Substitutions in a minibinder against a Megasphaera nuclease domain protein

The binder covers a mostly helical surface of the target, a PD-(D/E)XK nuclease domain-containing protein from Megasphaera. Aromatic and aliphatic side chains line this patch, and a loop carrying charged residues borders it. All structures and outcomes here are computed predictions, untested by experiment.

Target sequence: MFDDLLSGNGKAFSELLGGYLRDLVSVYDTANKESFYHGFVLGMTALFVSDYIIESNRESGYSRFDLAIIPKDVSKAGVIMEFKVASREADMAAKAKEALQQIEEREYVTEFRQRGIQRVWKYGIAFCGKKILAFQGPMC

Starting 66-residue binder: DEDEKEKKAKKIVKKLMKKNKKFKKLSKKKYKYPEKIFYKILLLFDDDDLKDGIKLVYYFFKILFR

In silico complex, binder last:
């Protein structure tokens, strides 16, 4: 799961993460709210991804990214993620694209460049109920 | 009141960690900074939704001891 995320295989990452989400939702009654999905991804990445710094909801100039995975080894790639919740499954693709466009427009990669990190994977991620859809942007 | 919300979240996490002796043992070995991650998760939830955040933290307790 995390090797896929860190190497730019967003499809494999989101498929495996979806298994954990389905398990979580079937055990706990959850709301279709961004805070729940945001906390889920934050916990999954921060508890199980060593050698990285996990930043969440950090303001950077005039904007704020949802989640960044920052390598302690600056030669490795970083990850930035933006989350959207779709009210319907049919809207998930549009929401994932919107999230990815937000990463590009707000230039969140500058946070990584300030730390000396040159390669960053960008993911726009949509949630609807138990489902996840991740769109992957070009490597900066 | 970000300071007050943060203090509340830290208190909740401390109580959860105190009740879970197995988690203290595990956090010494592999899963560094679990308290910090857990209260950061709780900070994502408004007071009305805080119980959903606590359920999510408890889910991660289950995964860690699996």
């Amino acid at each position: 799961m995390f090797d896929d995320l860190l190497s730019g295989n967003g499809k494999a990452f989101s498929e495996l993460l979806g298994g954990y989400l389905r398990d979580l939702v079937s055990v706990y009654d959850t709301a279709n709210k961004e805070s729940f999905y945001h906390g889920f991804v934050l916990g999954m990445t921060a508890l199980f991804v060593s050698d990285y710094i996990i930043e969440s909801n950090r303001e950077s100039g005039y904007s704020r990214f949802d989640l960044a995975i920052i390598p302690k080894d600056v030669s490795k790639a970083g990850v930035i993620m933006e989350f959207k919740v779709a009210s319907r499954e049919a809207d998930m693709a549009a929401k994932a694209k919107e999230a990815l466009q937000q990463i590009e427009e707000r230039e969140y990669v500058t946070e990584f460049r300030q730390r000396g990190i040159q390669r960053v994977w960008k993911y726009g991620i949509a949630f609807c109920g138990k489902k996840i859809l991740a769109f992957q942007g070009p490597m900066c | 009141d970000e300071d007050e919300k943060e203090k509340k979240a830290k208190k909740i996490v401390k109580k959860l960690m105190k009740k879970n002796k197995k988690f203290k043992k595990l956090s010494k070995k592999k899963y560094k900074y679990p308290e910090k991650i857990f209260y950061k998760i709780l900070l994502l939830f408004d007071d009305d939704d805080l119980k959903d955040g606590i359920k999510l933290v408890y889910y991660f307790f289950k995964i860690l001891f699996r």

Each mutant is made from, and compared with, the template, meaning the best design so far. Residues belong to the binder unless marked as the target's.

1. The first mutant is p.Glu2Tyr + p.Lys29Glu + p.Lys30Glu + p.Phe60His. Only Phe60, in helix 4, starts at the interface, against target Phe40, Gly43, Met44 and Leu47. The mutant is predicted to bind more tightly and becomes the template. His60 occupies the same site and hydrogen-bonds to the backbone of target Phe40 and Met44, while Tyr33 gains a hydrogen bond to the backbone of target Ala46. A ring that both packs and makes polar contacts plausibly suits this spot, though the other substitutions may contribute.

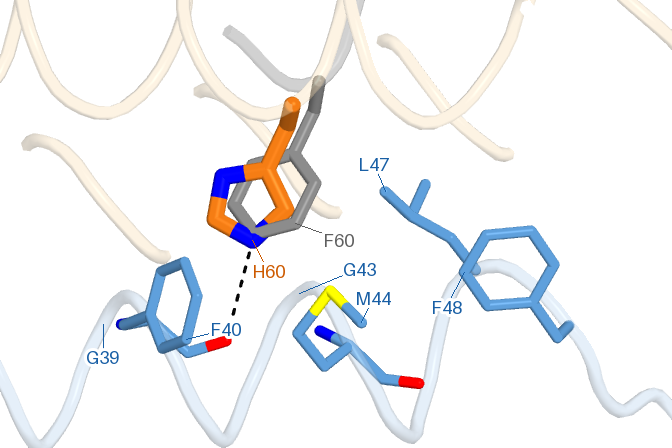
The p.Phe60His site, with the old side chain gray, the new one orange and target residues, including Phe40, Gly43, Met44 and Leu47, blue. The close-ups each come from a single predicted structure, whose polar contacts are dashed; the text goes by what most predictions agree on, which may be fewer bonds.

2. In p.Pro34Met + p.Leu44Gln + p.Ile63Val + p.Arg66Trp, Leu44 starts against target His38, and Ile63 against target Tyr20, Leu24 and Met44. Pro34 and Arg66 only graze the surface. Together the changes are expected to hurt badly. Gln44 reaches target Ser35 and His38, Val63 retains only target Met44, and Met34 and Trp66 find no partner. Reduced hydrophobic coverage is one possible cause.

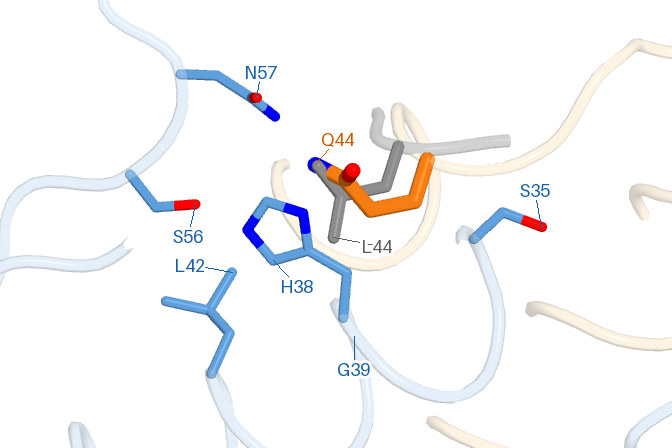
The p.Leu44Gln site beside target Ser35, His38 and Leu42.

3. The substitution p.Tyr33Gln replaces the helix 3 tyrosine that rests on target Ala46 and hydrogen-bonds to its backbone. Predicted binding is far weaker. The mutant has no reliable placement on the target, which suggests that glutamine cannot reproduce the ring's packing and the hydroxyl's reach.

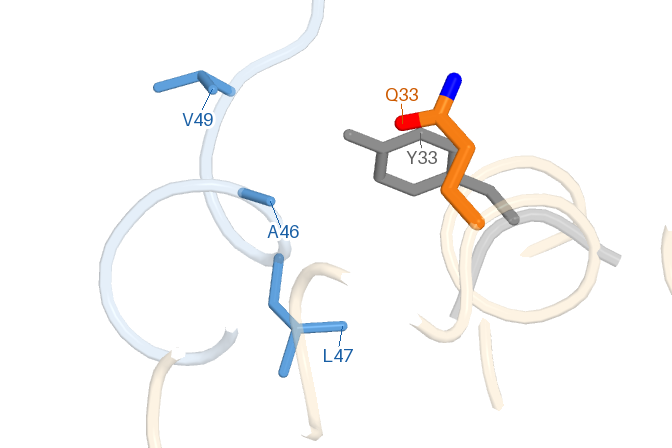
The p.Tyr33Gln variant laid onto the template's pose, near target Ala46, Leu47 and Val49.

4. Next comes p.Pro34Leu + p.Lys40Asp + p.Leu43Phe, all in helix 3. Pro34 brushes target Leu47, Lys40 brushes target Leu42, and Leu43 faces no partner. The combination is expected to help and is carried forward. The new side chains add no contacts, but Phe45 and Asp49 now meet target Thr30, and Asp52 meets target Tyr28. The benefit may be indirect, through how the binder sits against the target loop.

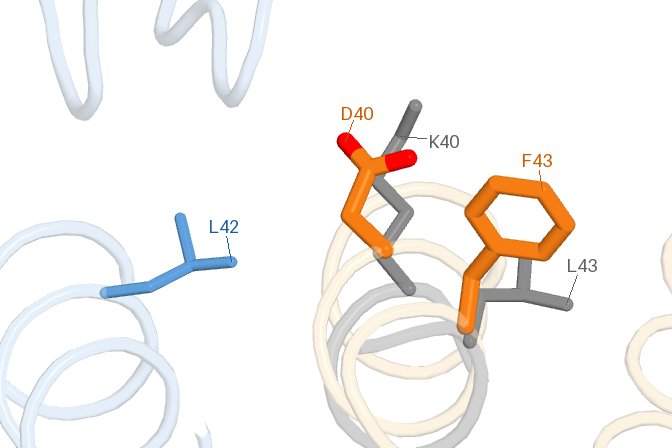
The p.Lys40Asp and p.Leu43Phe sites, with target Leu42.

5. The mutant p.Tyr33Gln + p.Asp52Glu + p.Tyr59Phe + p.Ile63Leu alters four interface residues. Tyr33 bonds to target Ala46, Asp52 hydrogen-bonds to target Asp29 and Thr30, Tyr59 lies on target Leu24 and Phe40, and Ile63 touches target Leu47. It is predicted to bind more weakly. Gln33 moves to target Val49, and Phe59 and Leu63 reach target Tyr20, but Glu52 loses the loop entirely. Glutamate may be too long for aspartate's close-range bonds, although that change is not isolated.

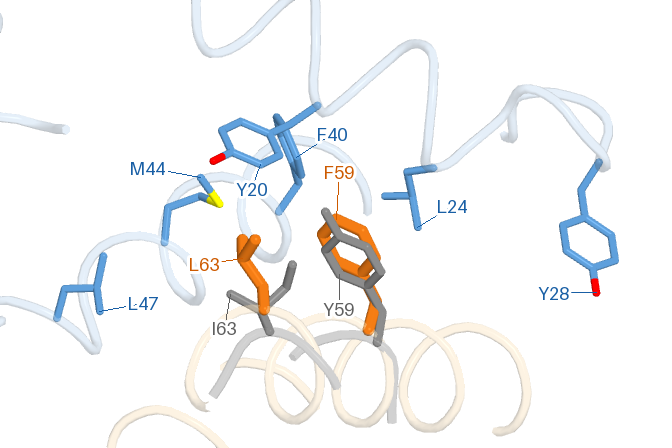
The p.Tyr59Phe and p.Ile63Leu sites among target Tyr20, Leu24, Phe40 and Met44.

6. With p.Tyr33Met + p.Phe45Ala + p.Leu56Phe, Tyr33's bond to target Ala46 is again involved. Phe45 covers target Thr30, Ser35 and Phe36, and Leu56 sits among target Tyr28, Phe36, Gly39 and Phe40. Binding is expected to suffer greatly. The binder shifts, Met33 lands around target Val49, and Phe56 adds target Leu24. Ala45 touches nothing, and Asp49 loses its salt bridge to target Lys33. Removing two aromatic supports probably outweighs any added packing.

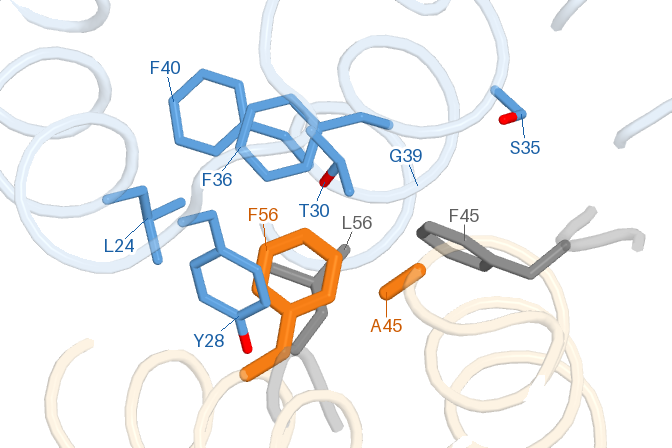
The p.Leu56Phe and p.Phe45Ala sites near target Tyr28, Thr30, Phe36 and Phe40.

7. In p.Tyr33Gln + p.Lys55Glu + p.Tyr59Phe, the same two tyrosines change along with Lys55, which lies on target Val27 and Tyr28 and hydrogen-bonds to the backbone of Val27. The prediction is weaker binding. Glu55 keeps target Tyr28 but releases Val27, as might be expected when a side chain can no longer donate a hydrogen bond. Gln33 again moves to target Val49 and Phe59 adds target Tyr20, so the cause may be shared.

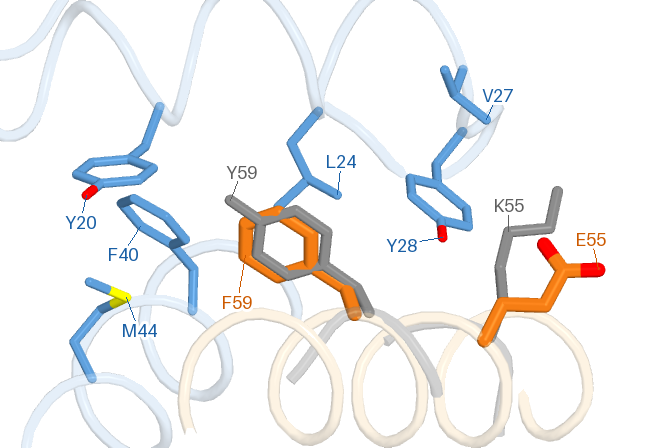
The p.Tyr59Phe and p.Lys55Glu sites by target Leu24, Val27, Tyr28 and Phe40.

8. The combination p.Ile41Lys + p.Asp52Pro + p.Leu64Pro replaces Ile41 on target Gly39 and Leu42, Asp52 on the target loop, and Leu64 on target Leu47. It is predicted to bind much more weakly. No dependable pose emerges. Lysine brings charge to a hydrophobic contact, and proline, lacking a backbone amide hydrogen, can disturb helix 4. Either could be responsible.

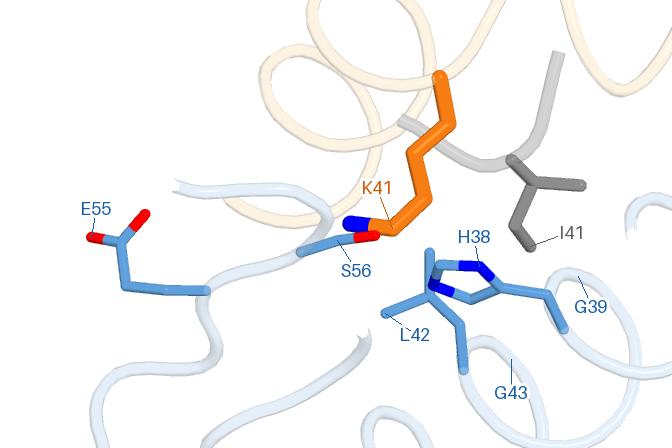
The p.Ile41Lys variant laid onto the template's pose, near target His38, Gly39 and Leu42.

9. The single substitution p.Asp48Glu lengthens a loop residue that has no lasting contact with the target. It is expected to help, and this mutant becomes the template. Glu48 forms a salt bridge with target Lys33, which already pairs with Asp49. The extra methylene probably brings the carboxylate within reach.

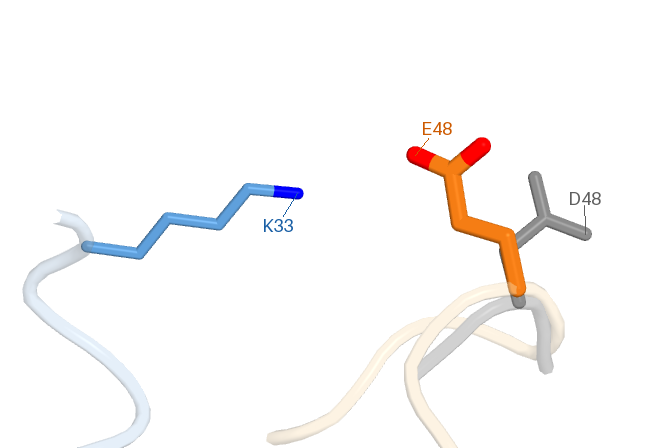
The p.Asp48Glu site beside target Lys33.

10. In p.Tyr33Gln + p.Tyr39Phe + p.Phe65Leu, only Tyr33 starts in contact, resting on target Ala46. Much weaker binding is predicted. Gln33 turns to target Val49, and Phe39 and Leu65 stay off the interface. The Glu48 salt bridge disappears, and His60 and Ile63 let go of target Leu47. As in mutant 3, losing Tyr33 appears to unsettle the binder's seating.

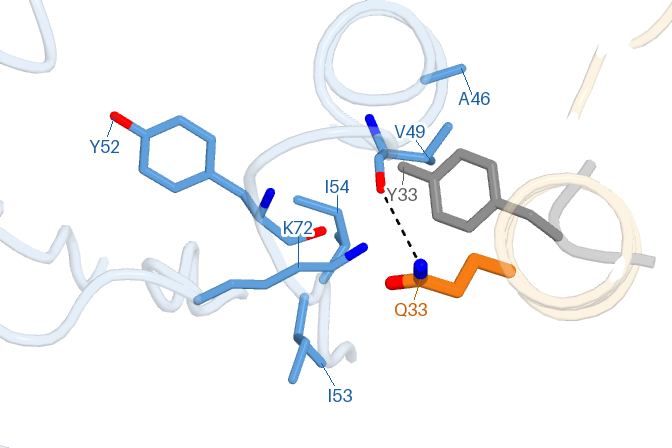
The p.Tyr33Gln site near target Ala46, Val49 and Ile54.

11. On its own, p.Tyr59Phe removes the hydroxyl from a ring lying on target Leu24 and Phe40. This is expected to hurt. Phe59 keeps both partners and adds target Met44, yet the distant Glu48 salt bridge is lost. The template shows no hydrogen bond from this hydroxyl to the target, so local contacts do not explain the result.

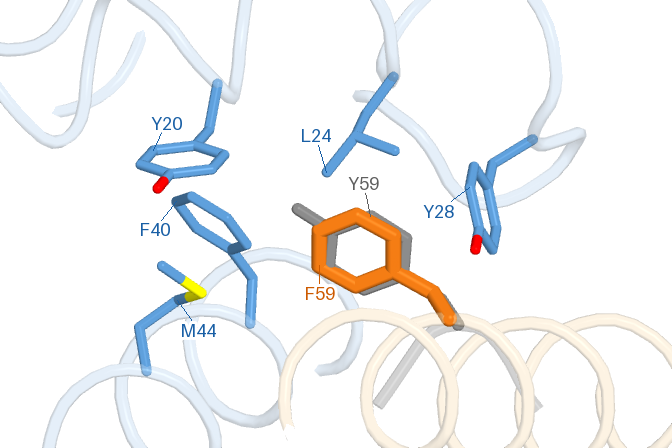
The p.Tyr59Phe site among target Leu24, Phe40 and Met44.

12. The substitution p.Asp40Asn neutralizes a residue that only skims target Leu42. Predicted binding weakens sharply. Asn40 makes the same faint contact, but Phe45 and Asp49 leave target Thr30 and the Glu48 salt bridge breaks. Since the two side chains are similar in shape, the charge probably matters, perhaps by stabilizing this lysine-rich binder.

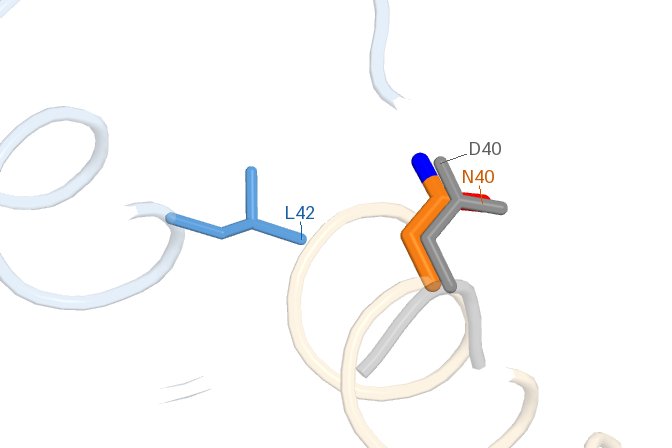
The p.Asp40Asn site next to target Leu42.

13. The mutant p.Asp40Lys + p.Phe43Leu + p.Glu48Asp + p.His60Phe restores four starting residues. Asp40 and Phe43 have little or no contact, Glu48 pairs with target Lys33, and His60 bonds to the target backbone. The reversal is expected to hurt severely. Phe60 packs on the same residues without histidine's hydrogen bonds, Asp48 misses target Lys33, and several contacts with the target loop vanish. This supports the four earlier substitutions as a group.

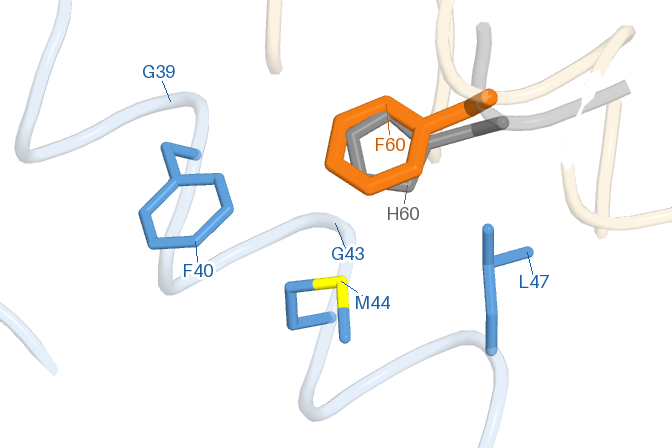
The p.His60Phe site against target Phe40, Gly43, Met44 and Leu47.

14. In p.Lys15Glu + p.Tyr39Phe + p.Lys62Asn, none of the original residues touches the target consistently. The mutant is predicted to bind more weakly. Their replacements make no contacts either, so the interface offers no explanation, though an effect on the binder's own fold is possible.

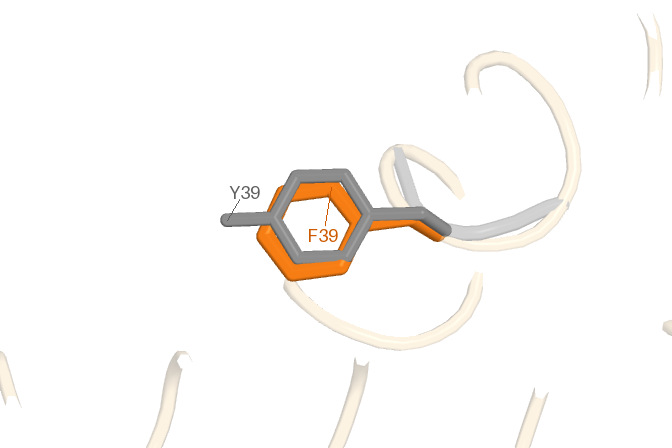
The p.Tyr39Phe site, with no target residue close enough to draw.

15. With p.Tyr59Ile, the ring on target Leu24 and Phe40 gives way to a branched aliphatic side chain. A large loss of binding is predicted. Ile59 only grazes target Leu24 and Val25, and contacts with target Thr30 are lost along with the Glu48 salt bridge. Isoleucine fares worse than phenylalanine did, suggesting that an aromatic ring is needed to reach target Phe40.

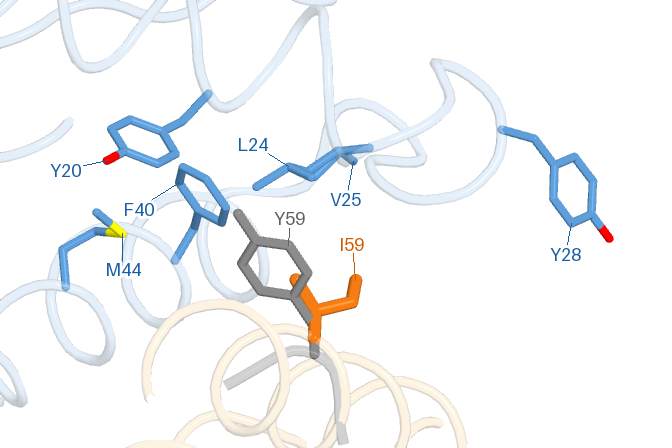
The p.Tyr59Ile site near target Leu24, Val25 and Phe40.

16. In p.Lys36Tyr + p.Asp40Ile + p.Lys55Phe, Lys36 starts at the fringe of target Ile54 and Glu55, Asp40 skims target Leu42, and Lys55 holds target Val27 and Tyr28. The changes are expected to hurt. Tyr36 hydrogen-bonds to target Ile54 and Glu59, Ile40 meets target Leu42 and Glu59, and Phe55 lies on target Tyr28 and Phe36. These gains apparently fail to offset the loss of Lys55's hydrogen bonds, the Glu48 salt bridge and contacts with target Thr30.

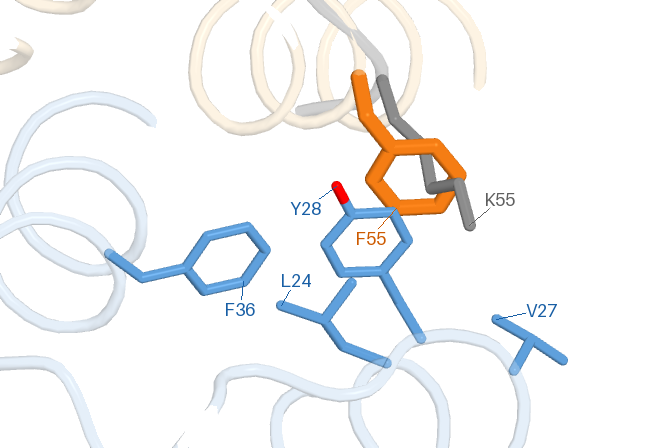
The p.Lys55Phe site by target Val27, Tyr28 and Phe36.

The best design overall is mutant 9, which also carries the substitutions of mutants 1 and 4. It is predicted to bind far more tightly than the starting design, with a confidently modelled interface.

Final binder: DYDEKEKKAKKIVKKLMKKNKKFKKLSKEEYKYLEKIFYDILFLFDDEDLKDGIKLVYYHFKILFR

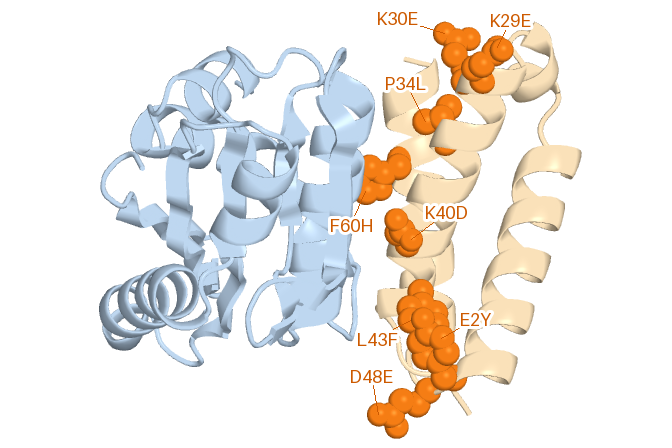
The final complex, with the target pale blue, the binder pale orange and side chains that differ from the start as orange spheres.

Against this target, the predictions favor hydrophobic coverage of the helices combined with polar contacts to the loop. Ile37, Ile41, Leu44, Phe45, Leu56, Ile63 and Leu64 supply much of the packing. Tyrosine is preferred at position 33, on target Ala46, and at 59, on target Leu24 and Phe40. Histidine at 60 appears to offer both packing and hydrogen bonds to the target backbone. Along the target loop, the favored arrangement has Glu48 and Asp49 pairing with target Lys33, Asp52 bonding to target Asp29 and Thr30, and Lys55 holding target Val27 and Tyr28. Position 40 favors aspartate despite its minimal contact.

The clearest things to avoid, each tested alone, are glutamine at 33, asparagine at 40, and phenylalanine or isoleucine at 59. Combined substitutions also caution against shrinking Phe45, charging position 41, putting proline in helix 4, or gaining peripheral contacts at the expense of the target loop.